# An Antibody Fv Against an Excisionase-Family DNA-Binding Domain

The target is a DNA binding domain-containing protein of the excisionase family from *Selenomonas ruminantium*.

Target sequence: MKVEKNILTVAEAACILSCSPHVIYRLIHSNALGAFKDAEGRPWRIPESCIKDYVASRMSNATSLK

Starting antibody Fv, heavy chain (HC) and light chain (LC), each numbered sequentially from its first residue: VH: QVQLVQSGAEVKKPGSSVKVSCKASGGTFSSNDISWVRQAPGQGLEWMGGIDPSDGYTNYAQKFQGRVTITADESTSTAYMELSSLRSEDTAVYYCARDSDEDRDLYFHYWGRGTLVTVSS VL: DIQMTQSPSTLSASVGDRVTITCRASEGVANYLAWYQQKPGKAPKLLIYKATNLQSGVPSRFSGSRSGTEFTLTISSLQPDDFATYYCQQDLGEEVTFGGGTKVEIK

Predicted starting complex, target first:
């Protein structure tokens, strides 16, 4: 069985999205980026699919630039 | 150049609240987070929380959750930190600080001069 | 949250000495670390960001390095203006945390 990395850390998500970790936390808390914790006090875990969903939502919103 | 001008020193009684202001000039007020960092006499630096002035989003250190309220007023380019239920251990210099990085990292390039809050009976 | 253990707490040195200050993070912070200098009665001043990048206007005798969760601030040849307290700060965690500080004193 082959296991691929489908669950990212905040640092990895920040790297992929080319932003600071604080942007990642904010996206998580605003429900723009899906993530979970195994328990209170544990690190956030970000499924790769949630990264893809976030990017897709940003691409659909780009035509409404301020 | 970005400048952060803080309100003056305050003397408070235990159980009361204090509200410290931080007026930003230079740059764009809403482009970066504003954080509050305190330092008790002879002690190190302690981050309390911060705010994104563009939409009012706040993040507080767990230690201060429930006692601290950070707000921003874009019309006056001023951020506020209010700390309630003051105790003697809240005696400290309170700084506002701001990053300069367009990536919104929290590397505090700009600091106010600090506001001494003394809590004594 | 992420604890930053800074050492030593106090360091005595002479002008011209090579000074090394260490911070250890309780968990990985990648390169999300900054160093600050603070003089009495003054606000901190940013020296190093992203572990190794020298902030504009900071003398080149200052440098930062990383090995795993251990971070080092080095002053290659201490100058009179460098007697101050130094703090590390991590920027990866949900809360910002600082090290306890290192006071560099004249010997």
């Amino acid at each position: 069985m082959k296991v691929e990395k489908n669950i990212l850390t905040v640092a990895e998500a920040a790297c992929i999205l080319s932003c600071s970790p604080h942007v990642i936390y904010r996206l998580i808390h605003s429900n723009a980026l899906g993530a979970f914790k195994d328990a209170e006090g544990r690190p956030w875990r970000i499924p790769e699919s949630c990264i893809k969903d976030y990017v897709a939502s940003r691409m659909s919103n780009a035509t409404s630039l301020k | 150049q970005v400048q952060l001008v803080q309100s003056g020193a305050e003397v408070k009684k235990p159980g009361s609240s204090v509200k410290v202001s931080c007026k930003a000039s230079g740059g764009t007020f809403s482009s970066n987070d504003i954080s509050w960092v305190r330092q008790a006499p002879g002690q190190g630096l302690e981050w309390m929380g911060g705010i994104d002035p563009s939409d009012g989003y706040t993040n507080y250190a767990q230690k201060f959750q429930g006692r601290v309220t950070i707000t921003a007023d874009e019309s006056t380019s001023t951020a506020y930190m209010e700390l309630s239920s003051l105790r003697s251990e809240d005696t400290a210099v309170y700084y506002c600080a701001r990053d300069s990085d367009e990536d919104r990292d929290l590397y505090f390039h700009y600091w106010g001069r600090g506001t001494l809050v003394t809590v004594s009976s | 949250d992420i604890q930053m253990t800074q050492s030593p707490s106090t360091l005595s040195a002479s002008v011209g000495d090579r000074v090394t200050i260490t911070c250890r993070a309780s968990e990985g912070v990648a390169n999300y670390l900054a160093w600050y200098q603070q003089k009495p009665g003054k606000a901190p001043k940013l020296l190093i960001y992203k572990a190794t990048n020298l902030q504009s206007g900071v003398p080149s005798r200052f440098s930062g390095s990383r090995s795993g969760t251990e971070f080092t601030l080095t002053i290659s040849s201490l100058q009179p203006d460098d007697f101050a307290t130094y703090y590390c700060q991590q920027d990866l965690g949900e809360e910002v945390t600082f090290g306890g500080g290192t006071k560099v004193e004249i010997k």

All structures and effects described here are computed, not measured: they come from predicted models judged at the binding interface.

## 1. HC D55E with LC E94R

The first variant carries two mutations. HC D55, in CDR-H2, forms a salt bridge with the target's R26. LC E94, in CDR-L3, packs against the target's Y25 and H29 and hydrogen-bonds to H29. D55E keeps the negative charge on a longer side chain; E94R reverses the charge.

The variant is a much poorer predicted binder than the parent sequence, which stays unchanged. The model offers no reliable placement for either new residue. A likely factor is E94R, which sets a positive charge near the target's K37 and H29, but the pair was not separated.

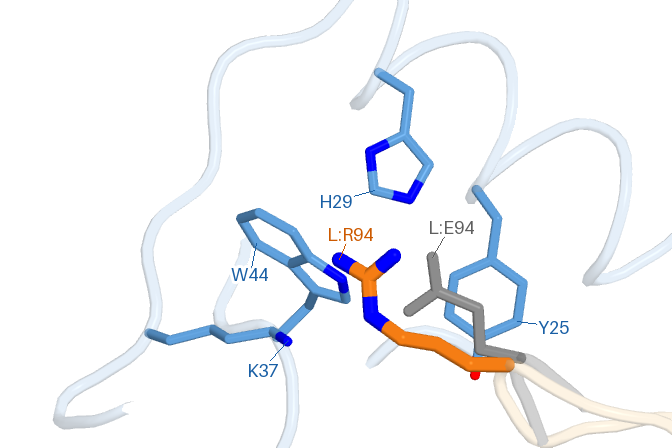
LC E94R laid onto the parent's pose, with the old side chain in gray, the new one in orange and target residues Y25, H29, K37 and W44 in blue. Throughout, dashed lines are the polar contacts of just the one model drawn; a bond that most other predictions lack is treated as absent in the text.

## 2. HC L106T with LC E94I

HC L106, in CDR-H3, packs on the target's H22. LC E94 again brings its contacts with the target's Y25 and H29. Here L106T shortens a greasy side chain and adds a hydroxyl, while E94I replaces an acid with a branched hydrocarbon.

Predicted binding is much weaker, and the parent sequence is kept. Neither T106 nor I94 settles into a position that can be trusted, so the new contacts cannot be read. Isoleucine cannot supply the charge or hydrogen bonding of glutamate, which may account for part of the loss.

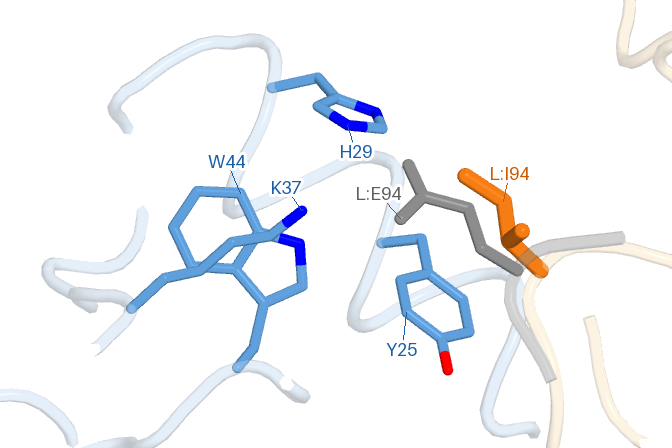
LC E94I near target residues Y25, H29, K37 and W44.

## 3. HC D105Q with LC L92I

HC D105, in CDR-H3, packs on the target's S20. LC L92, in CDR-L3, packs on the target's A11 and P21, and its backbone hydrogen-bonds to Y25. D105Q removes a charge; L92I only moves the branch point of a hydrocarbon side chain.

This variant ranks lower than the parent sequence, which carries on as before. The interface is not modelled with enough certainty to place Q105 or I92. Since isoleucine is as nonpolar as leucine, any penalty at position 92 would more likely come from shape than from polarity.

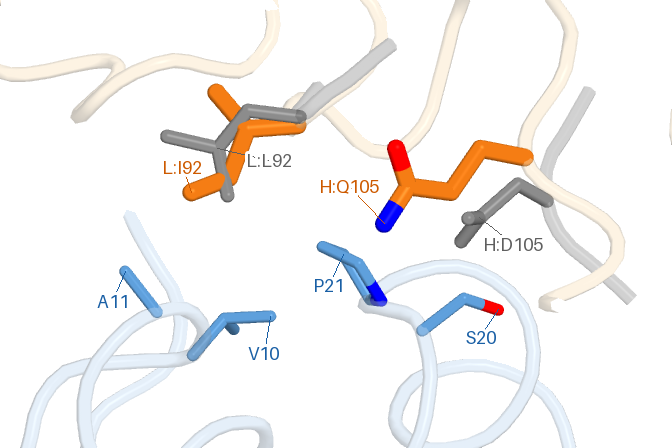
LC L92I and HC D105Q beside target residues V10, A11, S20 and P21.

## 4. LC L92M with LC E94Q

Both mutations fall in CDR-L3. L92 contributes its packing on the target's A11 and P21 and its backbone hydrogen bond to Y25; E94 contributes packing on Y25 and H29 and a hydrogen bond to H29. L92M swaps in a more flexible nonpolar chain, and E94Q keeps nearly the same size but gives up the charge.

The result is a poorer predicted binder, so neither mutation is carried forward. The contacts of M92 and Q94 remain unresolved. Glutamine can still hydrogen-bond, which hints that the negative charge itself matters at position 94, though L92M may share the blame.

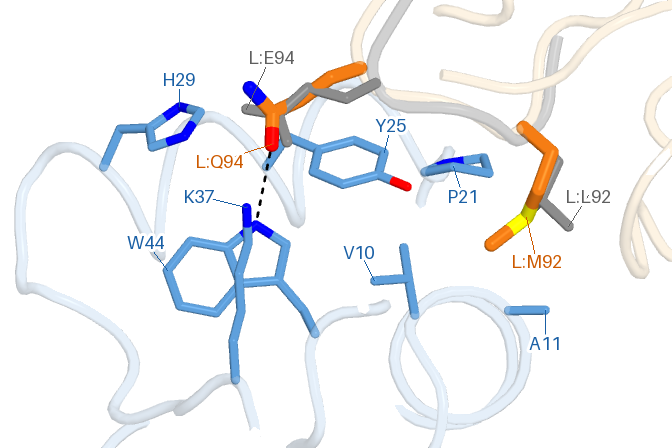
LC L92M and E94Q with target residues V10, A11, P21, Y25, H29, K37 and W44.

## 5. LC Y32F with LC L92F

LC Y32, in CDR-L1, packs on the target's P21, next to the ground covered by L92, which touches A11 and P21 and reaches Y25 through its backbone. Y32F removes one hydroxyl. L92F puts a bulky ring where leucine sat.

Predicted binding is weaker than for the parent sequence, which remains in place. No dependable arrangement emerges for either phenylalanine. The larger ring at position 92 may be hard to fit beside A11 and P21, but this is only an inference, and the effect of the lost hydroxyl is unknown.

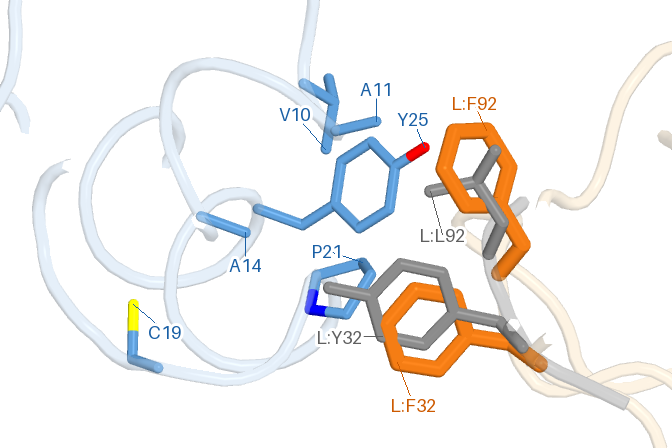
LC L92F and Y32F facing target residues A11, A14, P21 and Y25, with V10 and C19 also drawn.

## 6. HC R104D with LC D91F

HC R104, in CDR-H3, makes only slight contact with the target's S20, H22 and V23. LC D91, in CDR-L3, hydrogen-bonds to H22, through its backbone as well. R104D reverses a charge, and D91F trades an acid for an aromatic ring.

This variant is a better predicted binder and becomes the new parent sequence, with both mutations carried forward. D104 now packs on the target's V23 and makes a backbone hydrogen bond to S20, while F91 packs on P21 in place of the lost bonds to H22. Removing a positive charge from a surface that contains the basic R26 plausibly helps, but the two mutations cannot be credited separately.

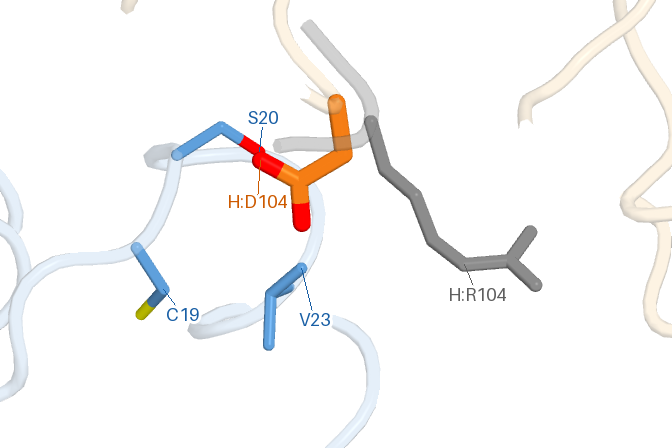
HC R104D beside target residues C19, S20 and V23.

## 7. HC L106Q with LC E94L

In the new parent sequence, HC L106 still packs on the target's H22, and LC E94 packs on Y25 and hydrogen-bonds to H29. L106Q makes the first position polar; E94L makes the second purely hydrophobic.

The variant ranks far lower, leaving the parent sequence as it was. Q106 keeps only a glancing contact with H22. L94 packs on both Y25 and H29, yet has no hydrogen bond to H29. Added packing therefore does not rescue the design, perhaps because leucine leaves the polar, basic side of this site unanswered.

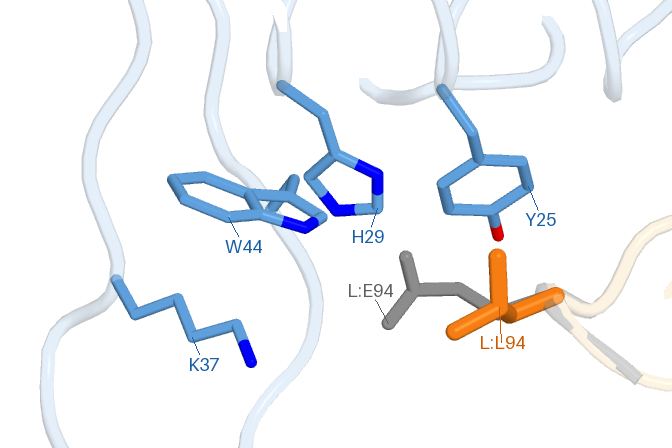
LC E94L near target residues Y25, H29, K37 and W44.

## 8. HC D55S with LC E27R

HC D55 holds its salt bridge with the target's R26. LC E27, in CDR-L1, lies at the edge of the interface, with little more than a brush against P43. D55S leaves a small neutral side chain, and E27R reverses a charge at the periphery.

This is a poorer predicted binder, and the parent sequence stands. Neither S55 nor R27 holds a steady contact with the target. HC D33 and D104 both form salt bridges with R26, and HC Y57 now packs on H29. With these gains, the loss of one salt bridge is not a full explanation; the contacts leave the result partly open.

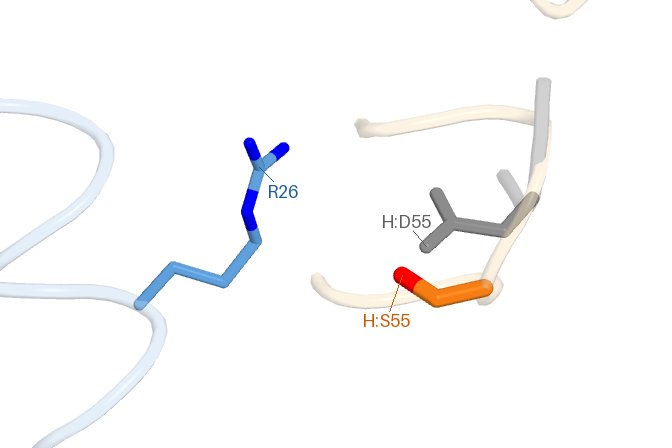
HC D55S near target residue R26.

## 9. HC S54I with LC A30Y

HC S54, in CDR-H2, has no steady contact with the target. LC A30, in CDR-L1, just reaches the target's A11. S54I adds a branched hydrocarbon, and A30Y adds a large aromatic side chain.

Predicted binding is stronger than for the parent sequence, so both mutations are kept and this variant takes its place. I54 still touches nothing steadily, whereas Y30 packs on A11. HC Y57 also comes to pack on H29, while F91 loses its packing on P21. The tyrosine's larger surface offers the more visible reason, but I54 was not tested alone.

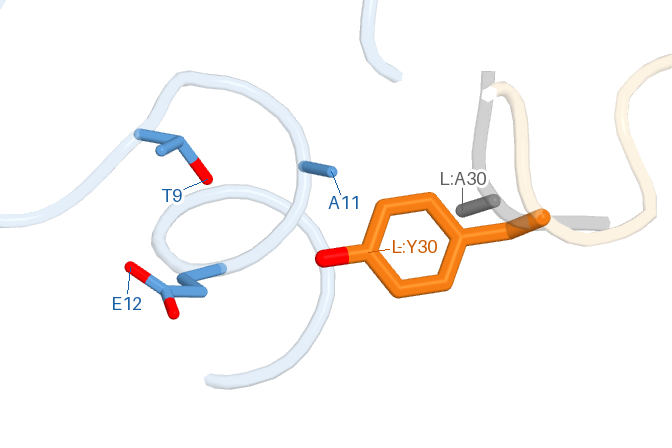
LC A30Y beside target residues T9, A11 and E12.

## 10. LC F91I with LC E94V

LC F91 now has only marginal contact with the target's P21. LC E94 is much busier: it packs on Y25 and H29, hydrogen-bonds to H29 and W44, and makes a backbone hydrogen bond to Y25. F91I removes a ring; E94V removes the acid and shortens the chain.

The variant is a far poorer predicted binder, and the parent sequence is retained. I91 is as marginal as F91 was, but V94 keeps only its packing on Y25. New contacts from HC Y57 to H29 and HC D105 to S20 are offset by lost packing of HC D33 on H22 and D104 on V23. The lost polar contacts of E94 are the likeliest cause.

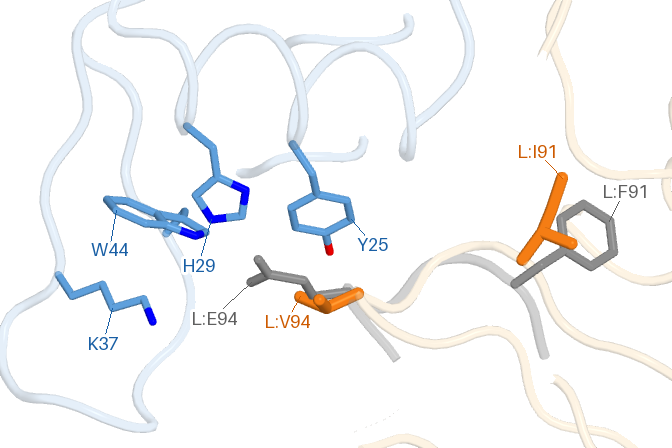
LC E94V and F91I with target residues Y25, H29, K37 and W44.

## 11. HC D55Q with HC L106S

HC D55 forms a salt bridge with the target's R26, and HC L106 packs on H22. D55Q retains polarity without charge. L106S replaces a sizeable hydrophobic side chain with a small polar one.

This variant ranks below the parent sequence, which continues unchanged. Q55 finds no lasting contact, while S106 hydrogen-bonds to the target's S20. The whole pose shifts: HC D33 gains a salt bridge with R26, but HC Y57 leaves R26 and LC E94 no longer packs on H29. Serine's small size probably gives up useful nonpolar contact with H22, though D55Q may contribute.

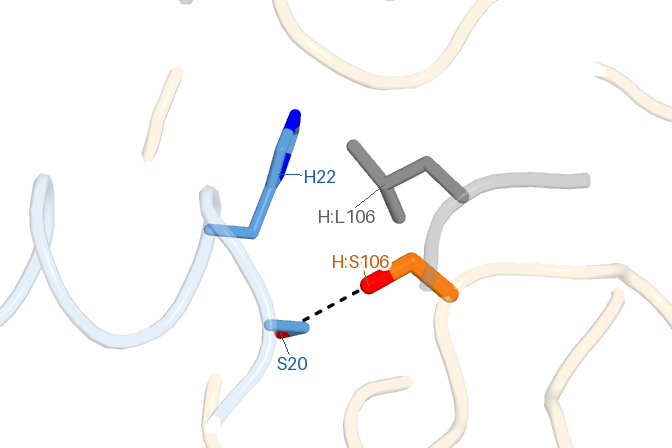
HC L106S near target residues S20 and H22.

## 12. LC Y32L with LC L92Y

LC Y32 packs on the target's P21. LC L92 packs on A11 and P21, with its backbone hydrogen-bonded to Y25. Y32L exchanges an aromatic residue for an aliphatic one, and L92Y does the opposite.

Predicted binding is weaker, and neither mutation is adopted. Yet L32 still packs on P21, and Y92 gains contacts: it packs on V10 as well as A11 and P21, hydrogen-bonds to the backbone of A11 and keeps the backbone bond to Y25. Elsewhere, HC Y57 and LC E94 stop packing on H29, and E94 loses its backbone bond to Y25. The bulkier Y92 may disturb these neighbors.

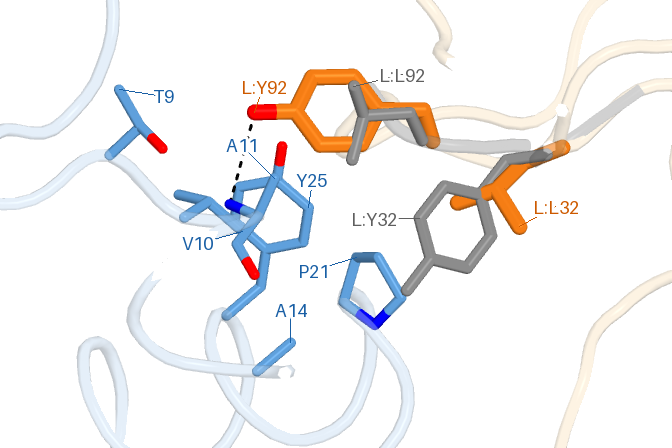
LC L92Y and Y32L with target residues V10, A11, P21 and Y25, and with T9 and A14 also drawn.

## 13. HC D104N with LC L92V

HC D104 packs on the target's V23, and LC L92 keeps its packing on A11 and P21 and its backbone hydrogen bond to Y25. D104N removes a charge at almost constant size; L92V trims a nonpolar side chain.

The variant is a much poorer predicted binder than the parent sequence, which is kept. N104 makes a backbone hydrogen bond to S20 but no longer packs on V23. V92 holds A11 and the bond to Y25 but loses P21. LC Y32 now packs on A11 and F91 on P21, while HC Y57 and LC E94 drop their packing on H29. Valine may simply be too short to cover both A11 and P21.

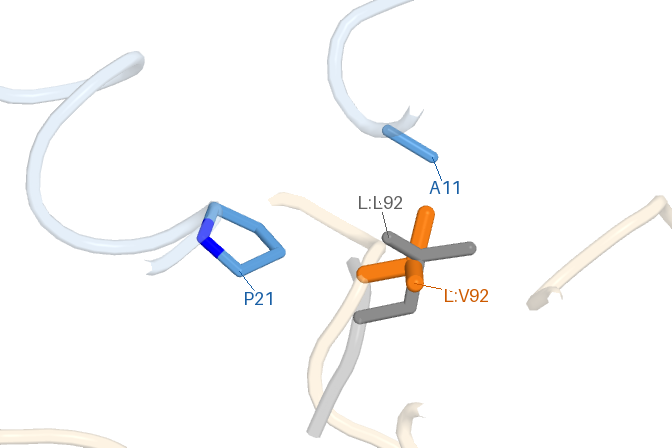
LC L92V beside target residues A11 and P21.

## 14. LC Y30L with LC G93W

LC Y30 packs on the target's A11. LC G93, in CDR-L3, has a faint contact with Y25. Y30L removes an aromatic ring, and G93W puts the largest natural side chain where there was none.

Predicted binding is much weaker, so the parent sequence holds. L30 barely reaches A11, and W93 packs on the target's P43. The pose shifts, and the salt bridge between HC D55 and R26 is lost. Tryptophan's bulk is a plausible cause of the shift, though Y30L also gives up contact.

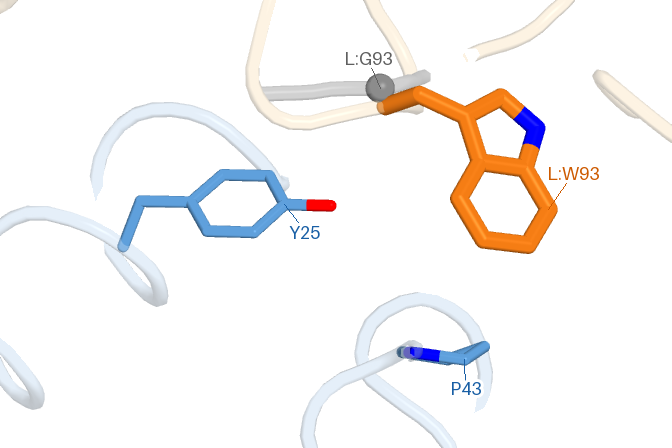
LC G93W near target residues Y25 and P43.

## 15. HC D104M with LC E94L

HC D104 packs on the target's V23. LC E94 packs on Y25 and H29, hydrogen-bonds to H29 and W44, and bonds to Y25 through its backbone. Both mutations replace an acid with a nonpolar side chain.

The variant ranks far lower, and the parent sequence does not change. Neither M104 nor L94 can be placed with confidence. Losing two negative charges beside a target surface that includes R26 and K37 is a reasonable explanation, although the share of each is unknown.

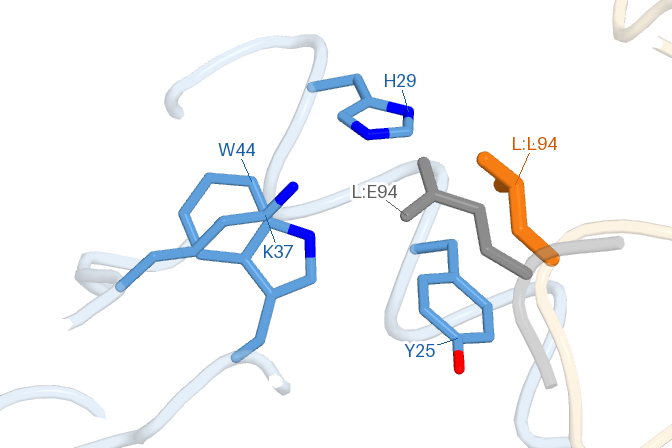
LC E94L with target residues Y25, H29, K37 and W44.

## 16. HC Y57N with LC F91G

HC Y57, in CDR-H2, packs on the target's R26 and H29. LC F91 rests lightly against P21. Y57N substitutes a small polar group for an aromatic ring, and F91G removes the side chain altogether.

This is a far poorer predicted binder, and the parent sequence remains. N57 has only a slight contact with the target's S30, and G91 a slight one with P21. The salt bridge to R26 passes from HC D55 to D33. Loss of the broad tyrosine surface over R26 and H29 probably weighs most, since F91 had little contact to lose.

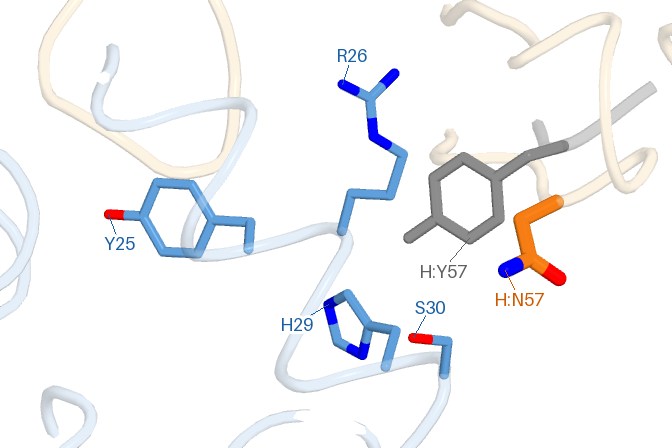
HC Y57N beside target residues Y25, R26, H29 and S30.

## 17. HC D33Y with LC T52S

HC D33, in CDR-H1, packs on the target's H22 and hydrogen-bonds to it. LC T52, in CDR-L2, has no steady contact with the target. D33Y replaces a small acid with a large aromatic side chain, and T52S removes a methyl group.

The variant is a better predicted binder and becomes the parent sequence, carrying both mutations. Y33 packs on H22 without the former hydrogen bond, and S52 remains out of contact. An aromatic side chain is a natural partner for histidine's ring, so D33Y offers the clearer rationale, but T52S was never separated from it.

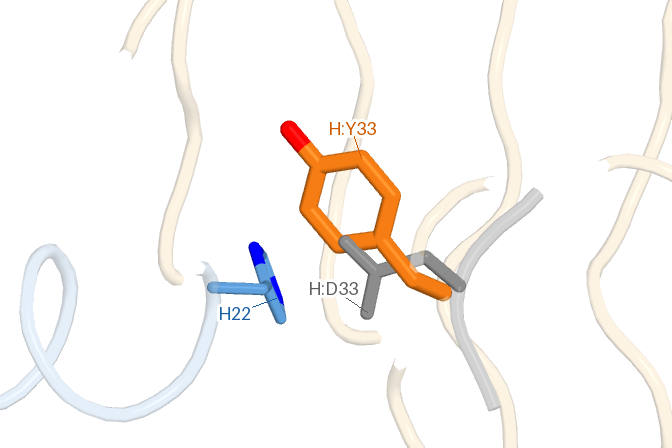
HC D33Y near target residue H22.

## 18. HC D55T with LC G93D

In this parent sequence, HC D55 only grazes the target's R26, and LC G93 lies just within reach of Y25. D55T swaps the acid for a neutral, branched side chain; G93D adds a negative charge.

The variant ranks lower than the parent sequence, which is left intact. T55 makes no steady contact, and D93 touches Y25 as lightly as glycine did. Losing a negative charge near R26 may cost something, but such small contact changes explain little.

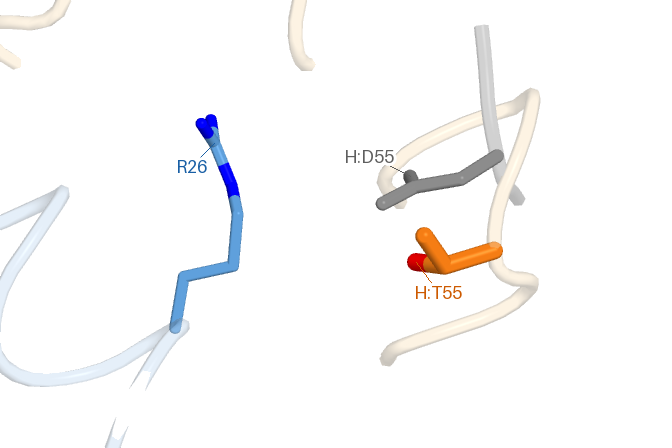
HC D55T near target residue R26.

## The best design

The best predicted binder is the variant from section 17, which ranks far above the starting design. It carries R104D, S54I and D33Y in HC, and D91F, A30Y and T52S in LC. Its interface is modelled with moderate confidence.

Final sequence: VH: QVQLVQSGAEVKKPGSSVKVSCKASGGTFSSNYISWVRQAPGQGLEWMGGIDPIDGYTNYAQKFQGRVTITADESTSTAYMELSSLRSEDTAVYYCARDSDEDDDLYFHYWGRGTLVTVSS VL: DIQMTQSPSTLSASVGDRVTITCRASEGVYNYLAWYQQKPGKAPKLLIYKASNLQSGVPSRFSGSRSGTEFTLTISSLQPDDFATYYCQQFLGEEVTFGGGTKVEIK

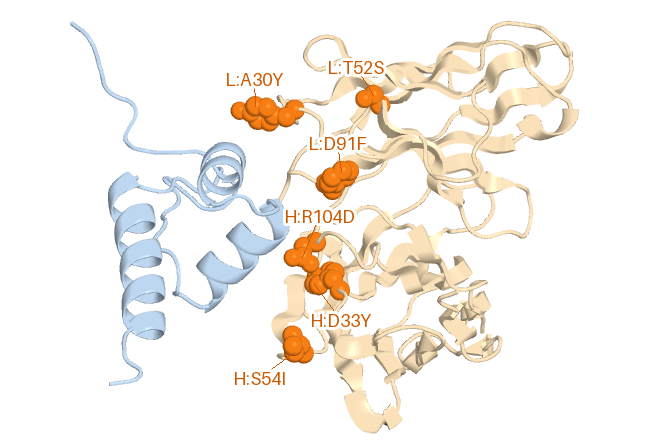
The whole final complex, with the target in pale blue, the binder in pale orange and the side chains that differ from the start as orange spheres.

## What this target wants from a binder

The predictions favor an acidic, aromatic and leucine-bearing surface. Every variant changed two residues, so these lessons describe positions, not isolated effects.

LC E94 is the most consistent anchor. In the final model it contacts Y25, H29, W44 and K37, the last through a salt bridge. Arginine, glutamine, isoleucine, leucine and valine all appeared in poorer predicted binders, so glutamate is favored and hydrophobic replacements are best avoided.

LC L92 covers A11 and P21. Its nonpolar character suits them, but isoleucine, methionine, phenylalanine, valine and tyrosine all came with weaker predicted binding, so size and shape seem to matter too. HC L106 should likewise stay hydrophobic against H22; threonine, glutamine and serine fared worse.

Aromatic side chains are favored at HC Y33 on H22, HC Y57 on R26 and H29, LC Y30 on A11 and LC Y32 on P21. The evidence at Y32 is thinner, because both of its replacements came with changes to L92.

Near R26, acids are favored. HC D52 holds the salt bridge in the final model, though it was never varied. Aspartate at HC 55 outlasted glutamate, serine, glutamine and threonine, even as its own contact faded. At HC 104, aspartate is preferred to arginine, asparagine and methionine. Bulk at LC 93 is a risk, and an acid there brought no predicted gain.